The target is an Lrp/AsnC ligand binding domain-containing protein from Paracoccus: MRPVFVQFRCTPGKTYEVADAIYDREVVSELYSTSGEYDLLAKVYVPEDEDVGHYLSERLFDIPGINRTLTTMTFRAF

The starting binder is a nanobody (VHH): EVQLVESGGGLVQAGGSLRLSCVASGISSEDYIMAWYRQPPGNERDWVATINGESEYYADSVKGRFTVSRDNAKNTLYLQMNSLEPEDTATYYCWDAYNDIWGQGTLVTVSS

Predicted complex (target, then binder):
Amino acid sequence: MRPVFVQFRCTPGKTYEVADAIYDREVVSELYSTSGEYDLLAKVYVPEDEDVGHYLSERLFDIPGINRTLTTMTFRAF
Amino acid sequence: EVQLVESGGGLVQAGGSLRLSCVASGISSEDYIMAWYRQPPGNERDWVATINGESEYYADSVKGRFTVSRDNAKNTLYLQMNSLEPEDTATYYCWDAYNDIWGQGTLVTVSS
Repeated sequence: MRPVFVQFRCTPGKTYEVADAIYDREVVSELYSTSGEYDLLAKVYVPEDEDVGHYLSERLFDIPGINRTLTTMTFRAF
Repeated sequence: EVQLVESGGGLVQAGGSLRLSCVASGISSEDYIMAWYRQPPGNERDWVATINGESEYYADSVKGRFTVSRDNAKNTLYLQMNSLEPEDTATYYCWDAYNDIWGQGTLVTVSS
């Protein structure tokens, strides 16, 4: 499995509600609230044989209150 | 006050094509996550495709045959459906993730 990082921009006032929903999906290993343009940051392990975009969309992007995401792929841990 | 209205459904022969439209009113967003879902007769609603900013995501069953796109000037989400199969028969719904609202659906029937 390879880690990817997902940032979520949430509908104003819904960040904790969205965070609870993300957590309940049991796909993220770490989840943080953040400052800046995005409201949440998640670390997600994706199976090597899966399309990352499809994996995330099928499991996370149907949660109401997420209005945008940014996925950061990783190549090498140091 | 946000409304989604789907159109473009109909009866089509297997192998044919249709383009569905979802017109959004009352939104000011350019790049909200929006999606297409479908509900086959007697079955649960299935995810079809998602547009997220400039990125597009597809269910395995439609990848390569369907294309989701968005025209922000018209507040319209599109689903281009090619190489249609009888298994694609369903009511197709548009969904807006920001407001958690659904359209009323448009029926697509694919005959063999």

The site on the target comprises helix residues G53, H54, S57 and E58, strand residues R9 and N67 to T69, and loop residues T11, D51 and F61 to I66. Numbering runs sequentially along each chain, not by an antibody scheme, and all mutations are in the binder. Every structure and binding outcome here is a prediction, with no measured affinity behind it.

## Mutant 1

N52L in CDR2 and Y98V in CDR3 give a poorer predicted binder than the starting design. Both remove polar groups, but neither nanobody can be placed reliably on the target, so contacts cannot explain the difference. The starting design remains the running best.

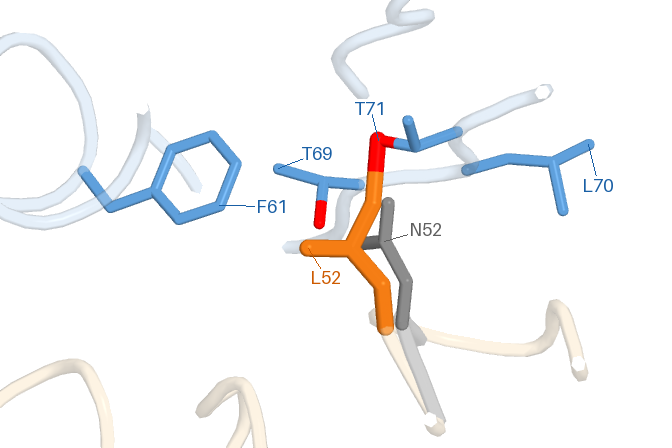
N52L near target F61 and T69 to T71, with the old binder overlaid on the new pose (old side chain gray, new orange, target blue). Throughout, dashed lines are the polar contacts of just the one model drawn; the text follows the consensus of the predictions, so the two can differ.

## Mutant 2

With Y32S in CDR1 and Y98F, predicted binding is reduced. One position loses its ring and the other its hydroxyl, and there is still no trustworthy complex to interpret.

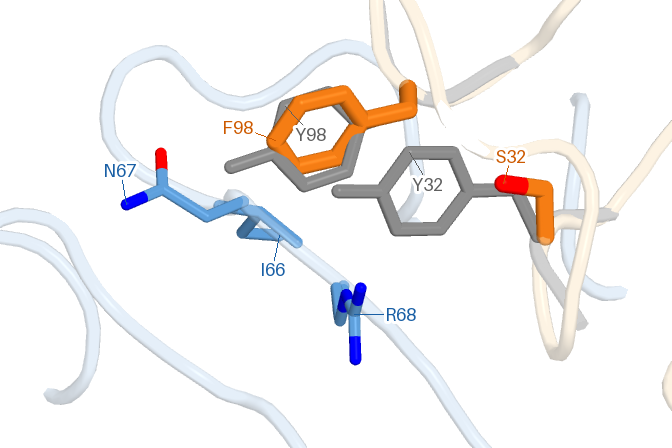
Y32S and Y98F near target I66, N67 and R68, with the old binder overlaid on the new pose.

## Mutant 3

I33L in CDR1 and Y98A make the modelled interaction much stronger. A defined complex now emerges. Binder L33 rests against target F61 and forms a backbone-to-backbone hydrogen bond with target N67. Binder A98 lies against that same asparagine, while its backbone bonds to target T11 and the backbone of I66.

Backbone pairing needs a close approach, which a small alanine may allow where tyrosine does not, though leucine's contribution cannot be separated out. Both mutations enter the running best.

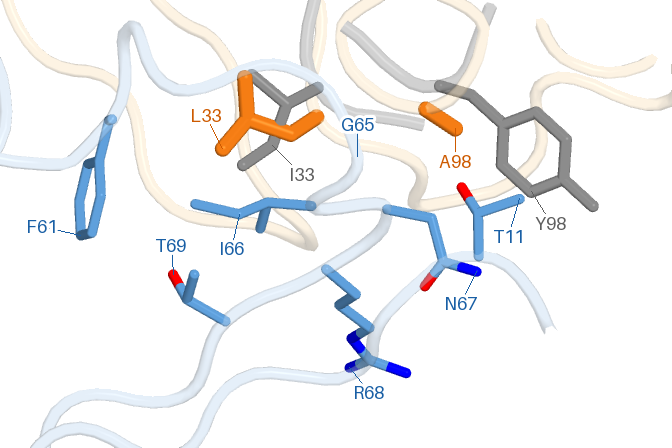
I33L and Y98A with target T11, F61 and G65 to T69.

## Mutant 4

Predicted affinity falls with G53A in CDR2 and A97L in CDR3. Binder position 53 only grazes target R68, as before. L97 keeps the backbone bond to target G65 and reaches target D62, and binder L33 gains contact with target I66. However, binder W95 loses target I63, so the added bulk may disturb existing packing.

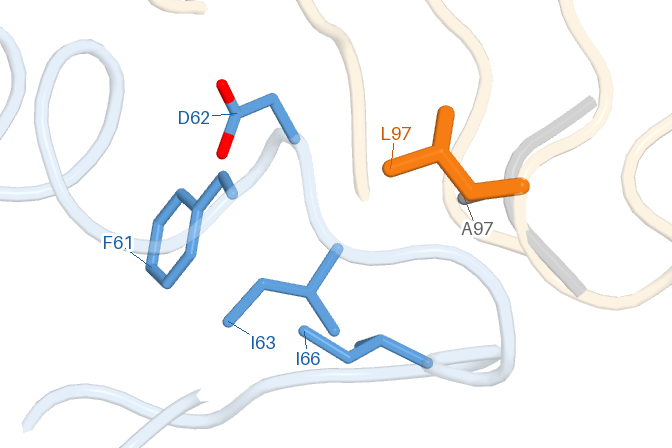
A97L with target F61, D62, I63 and I66.

## Mutant 5

A97P with A98T is predicted to be severely damaging, and the binding mode becomes uncertain. Both alanines hydrogen-bond through their backbones to the target loop at G65 and I66. Proline lacks an amide hydrogen and threonine branches close to the backbone, so either could upset this pairing.

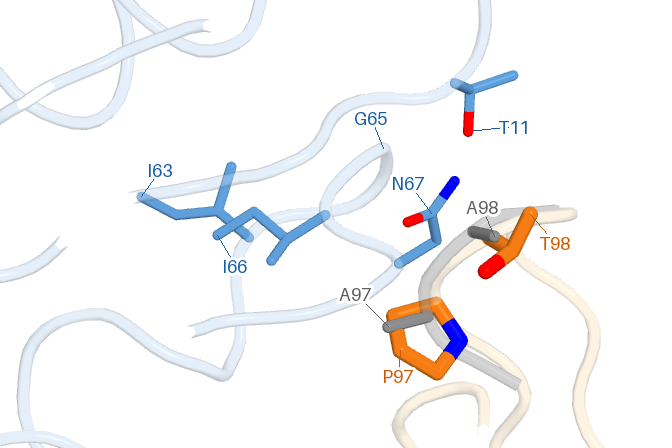
A97P and A98T with target T11, G65, I66 and N67.

## Mutant 6

Combining Y32H with W95M in CDR3 yields a far poorer predicted binder. Position 32 still just brushes target N67. Binder W95 spans target D62, I63 and P64, whereas methionine reaches only D62, suggesting that a broad ring covers this loop better than a flexible chain.

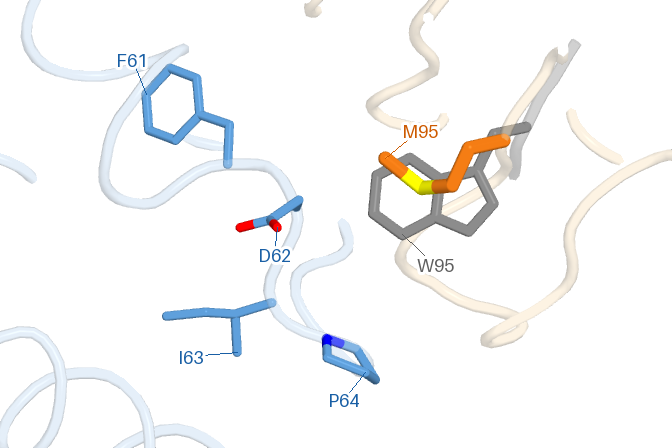
W95M beside target F61 to P64.

## Mutant 7

With Y32D and the CDR3 mutation D100Q, predicted affinity falls sharply. In the running best, Y32 skims target N67 and D100 lies against target P64. The mutant moves a negative charge between CDRs, but has no dependable placement to show why it suffers.

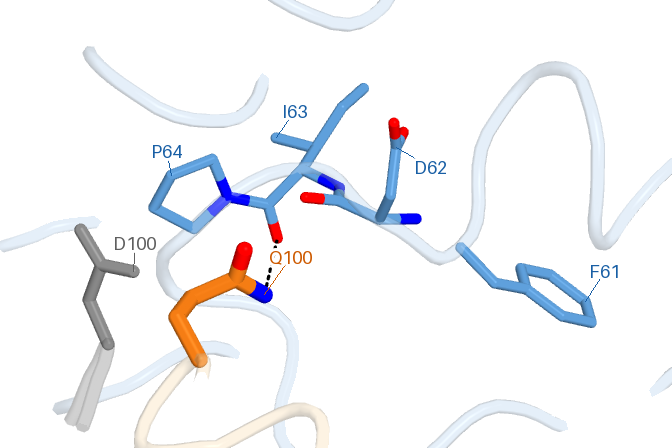
D100Q beside target F61 to P64.

## Mutant 8

W95F and A98T leave the modelled interaction much weaker, with no clearly defined complex. The smaller ring may cover less of target D62 to P64, and threonine may crowd the backbone bond to target I66. Both mutants carrying A98T fare badly, though neither tests it alone.

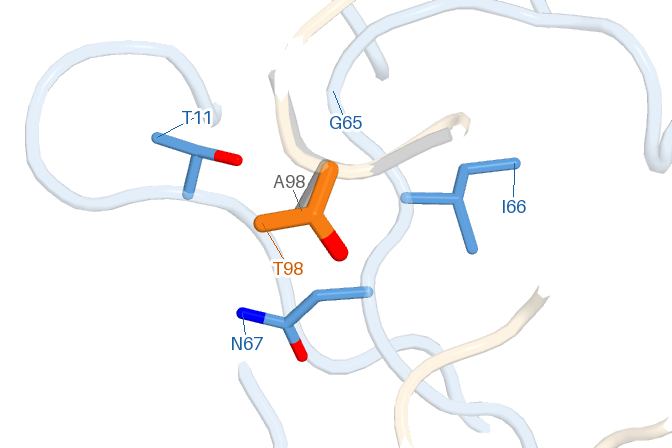
A98T with target T11, G65, I66 and N67.

## Mutant 9

Y32L and N52D produce a far better predicted binder. L32 settles against target N67, which tyrosine hardly reaches. D52 retains asparagine's packing and hydrogen bonds with target T69, including the bond to its backbone, and adds contact with target R68.

Aspartate has nearly the shape of asparagine, and its negative charge plausibly suits the neighbouring arginine. Either mutation could drive the gain, and both are carried forward.

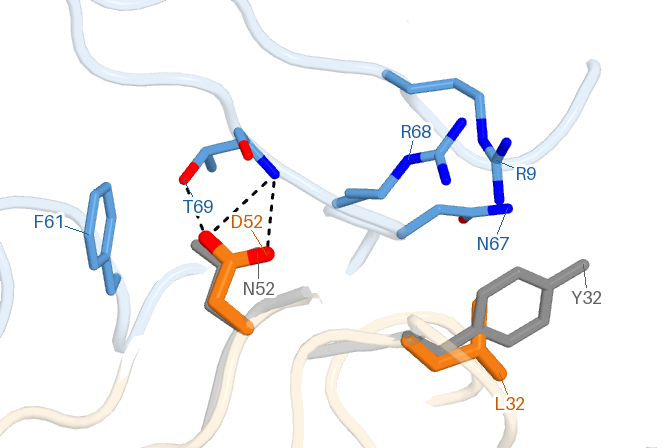
Y32L and N52D with target R9, F61 and N67 to T69.

## Mutant 10

E56T in CDR2 together with A97S is predicted to be advantageous. Position 56 makes no lasting target contact in either form. S97 preserves the backbone pairing with target G65 and adds hydrogen bonds to the target backbone at I63, G65 and I66.

A small hydroxyl seems well matched to this loop's exposed peptide groups, although an indirect effect of E56T remains possible. The running best takes on both mutations.

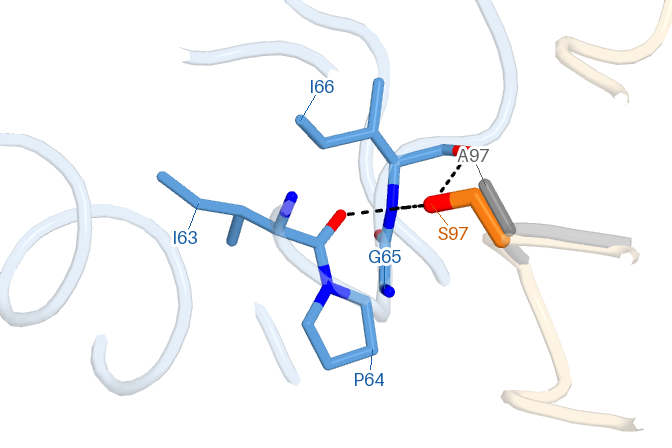
A97S beside target I63 to I66.

## Mutant 11

With L32F and D100E, predicted binding is greatly reduced. F32 trades leucine's packing against target N67 for glancing contacts with target R9, N67 and R68, and binder W95 loses target I63.

Meanwhile, E100 stays on target P64 and adds a salt bridge to target K14. Binder D31, T50 and D60 also gain hydrogen bonds to target R68, S57 and H54, respectively. The lost packing may outweigh these polar gains, since polar groups must give up water to pair.

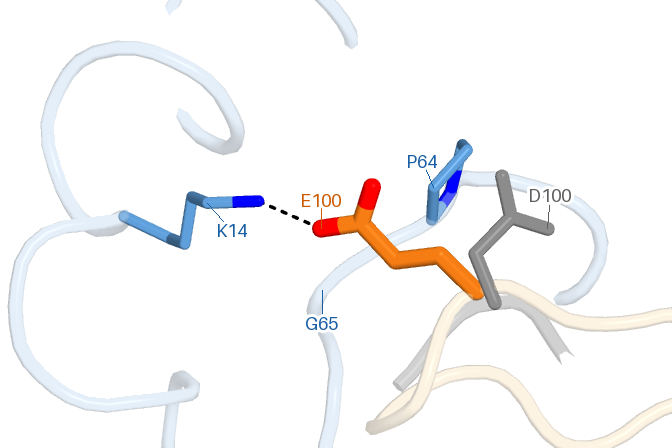
D100E with target K14, P64 and G65.

## Mutant 12

L32V and L33R send predicted affinity steeply down. The shorter valine scarcely reaches target N67. R33 keeps leucine's contacts and adds a hydrogen bond to the backbone of target F61, but binder S97 loses its side-chain bonds to target I63 and G65. Changes in CDR1 thus appear able to unsettle CDR3.

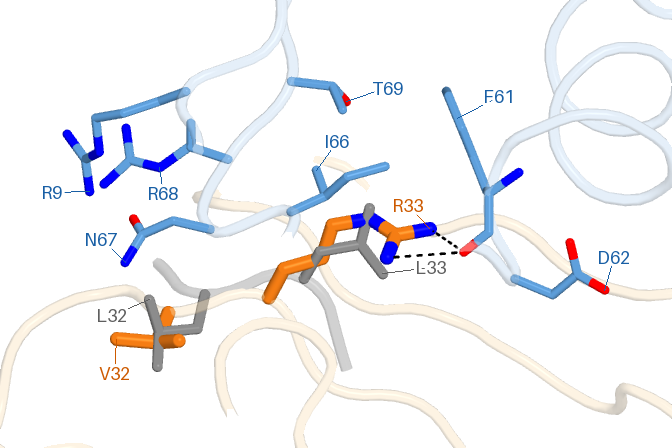
L32V and L33R with target R9, F61, D62 and I66 to T69.

## Mutant 13

The mutant carrying L33Y and D100F is a much poorer predicted binder and cannot be positioned with confidence. Tyrosine may be too large for leucine's place against target F61, while phenylalanine replaces a small charged group beside target P64. Either could be responsible.

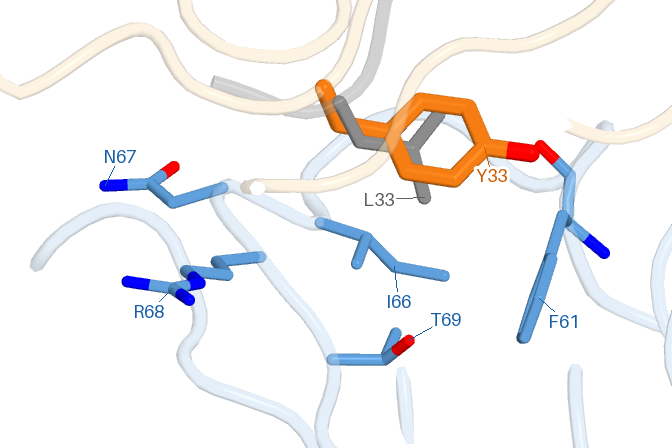
L33Y overlaid on the earlier design's pose, with target F61 and I66 to T69.

## Mutant 14

S97I plus A98D is predicted to be highly damaging, and no reliable complex remains. Isoleucine removes the hydroxyl that bonds to the target loop, and aspartate brings charge and bulk to a close approach at target I66 and N67. This fits a need for small residues at both positions.

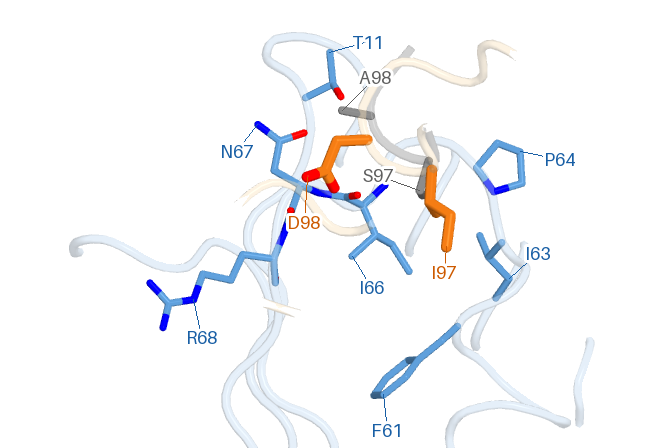
S97I and A98D overlaid on the earlier design's pose, with target residues including T11, I63, I66 and N67.

## Mutant 15

The reversion L33I, paired with T50N in CDR2, makes the modelled interaction far weaker. I33 keeps its backbone bond to target N67 but leaves target F61 for I66, N67 and R68. Binder S97 loses a bond to target G65, and A98 its backbone pairing with target I66. Position 50 remains marginal near target S57.

Leucine and isoleucine are the same size, so branching may be what matters at 33, though T50N could contribute.

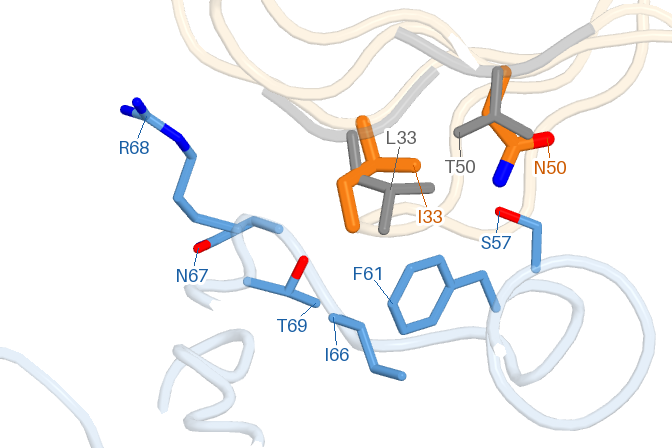
L33I and T50N with target S57, F61 and I66 to T69.

## Mutant 16

With D31E in CDR1 and D52Q, predicted affinity falls a long way. E31 maintains the salt bridge to target R68. Q52 keeps the bonds to target T69 but loses contact with R68, while binder S97 gains contact with target I66. Losing the charge at 52 may be costly, as may lengthening both side chains.

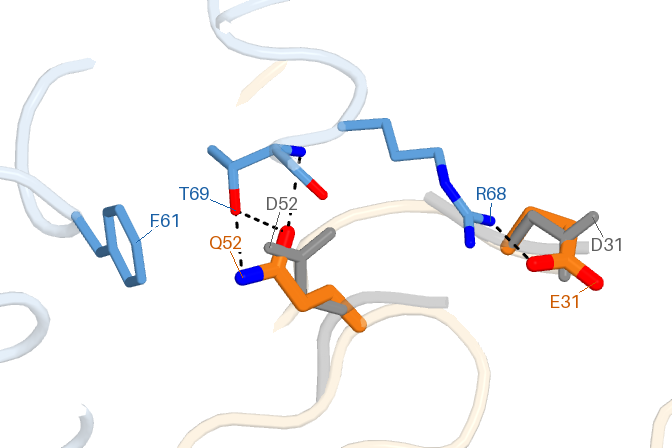
D31E and D52Q with target F61, R68 and T69.

## Mutant 17

L32V and the CDR2 mutation Y57E greatly reduce predicted binding, leaving the nanobody's placement unresolved. Binder Y57 normally lies against target G53 and F61, a surface that probably suits a ring better than a carboxylate. Valine may also weaken the contact with target N67, as in mutant 12.

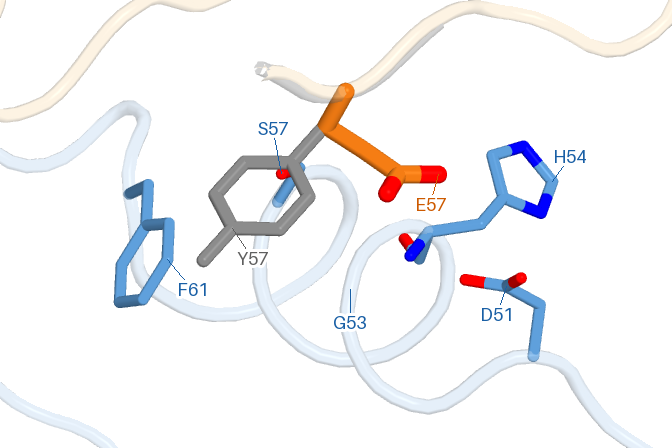
Y57E overlaid on the earlier design's pose, with target D51, G53, H54, S57 and F61.

## The final design and its interface

The best design overall is mutant 10, a far better predicted binder than the start, with a confidently modelled interface. It carries Y32L, I33L, N52D, E56T, A97S and Y98A.

Its sequence is: EVQLVESGGGLVQAGGSLRLSCVASGISSEDLLMAWYRQPPGNERDWVATIDGESTYYADSVKGRFTVSRDNAKNTLYLQMNSLEPEDTATYYCWDSANDIWGQGTLVTVSS

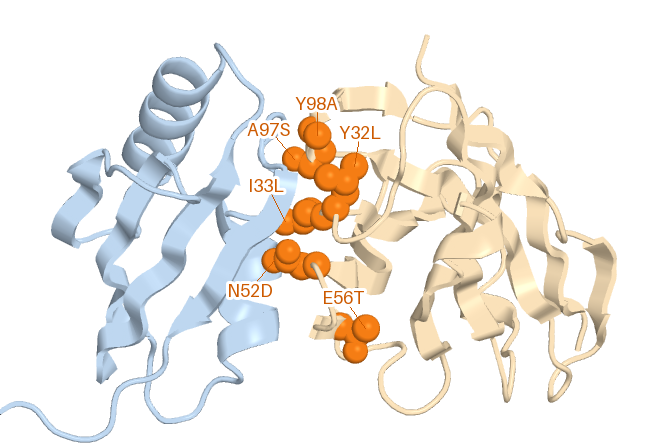
The final complex, with the target pale blue, the binder pale orange and side chains that differ from the start as orange spheres.

The predictions favor a binder that pairs closely with the target backbone from G65 to N67. Because mutations come in pairs, the preferences at single positions are inferences. In CDR3, they point to serine at 97 for hydrogen bonding, alanine at 98 for a close approach, and tryptophan at 95 to cover target D62 to P64, with binder D100 alongside.

In CDR1, leucines at 32 and 33 suit target N67 and F61, respectively. Short acidic side chains at binder 31 and 52 engage target R68, with 52 also bonding to target T69. Binder Y57 covers target G53 and F61. Two untested framework residues complete the interface: W47 against target H54, S57 and E58, and K63 in a salt bridge with target D51.

The predictions disfavor bulky or branched residues at binder 97 and 98, proline at 97, replacements for either leucine, and smaller side chains at 95 or 57. They also argue against adding polar contacts at the expense of existing packing and backbone hydrogen bonds.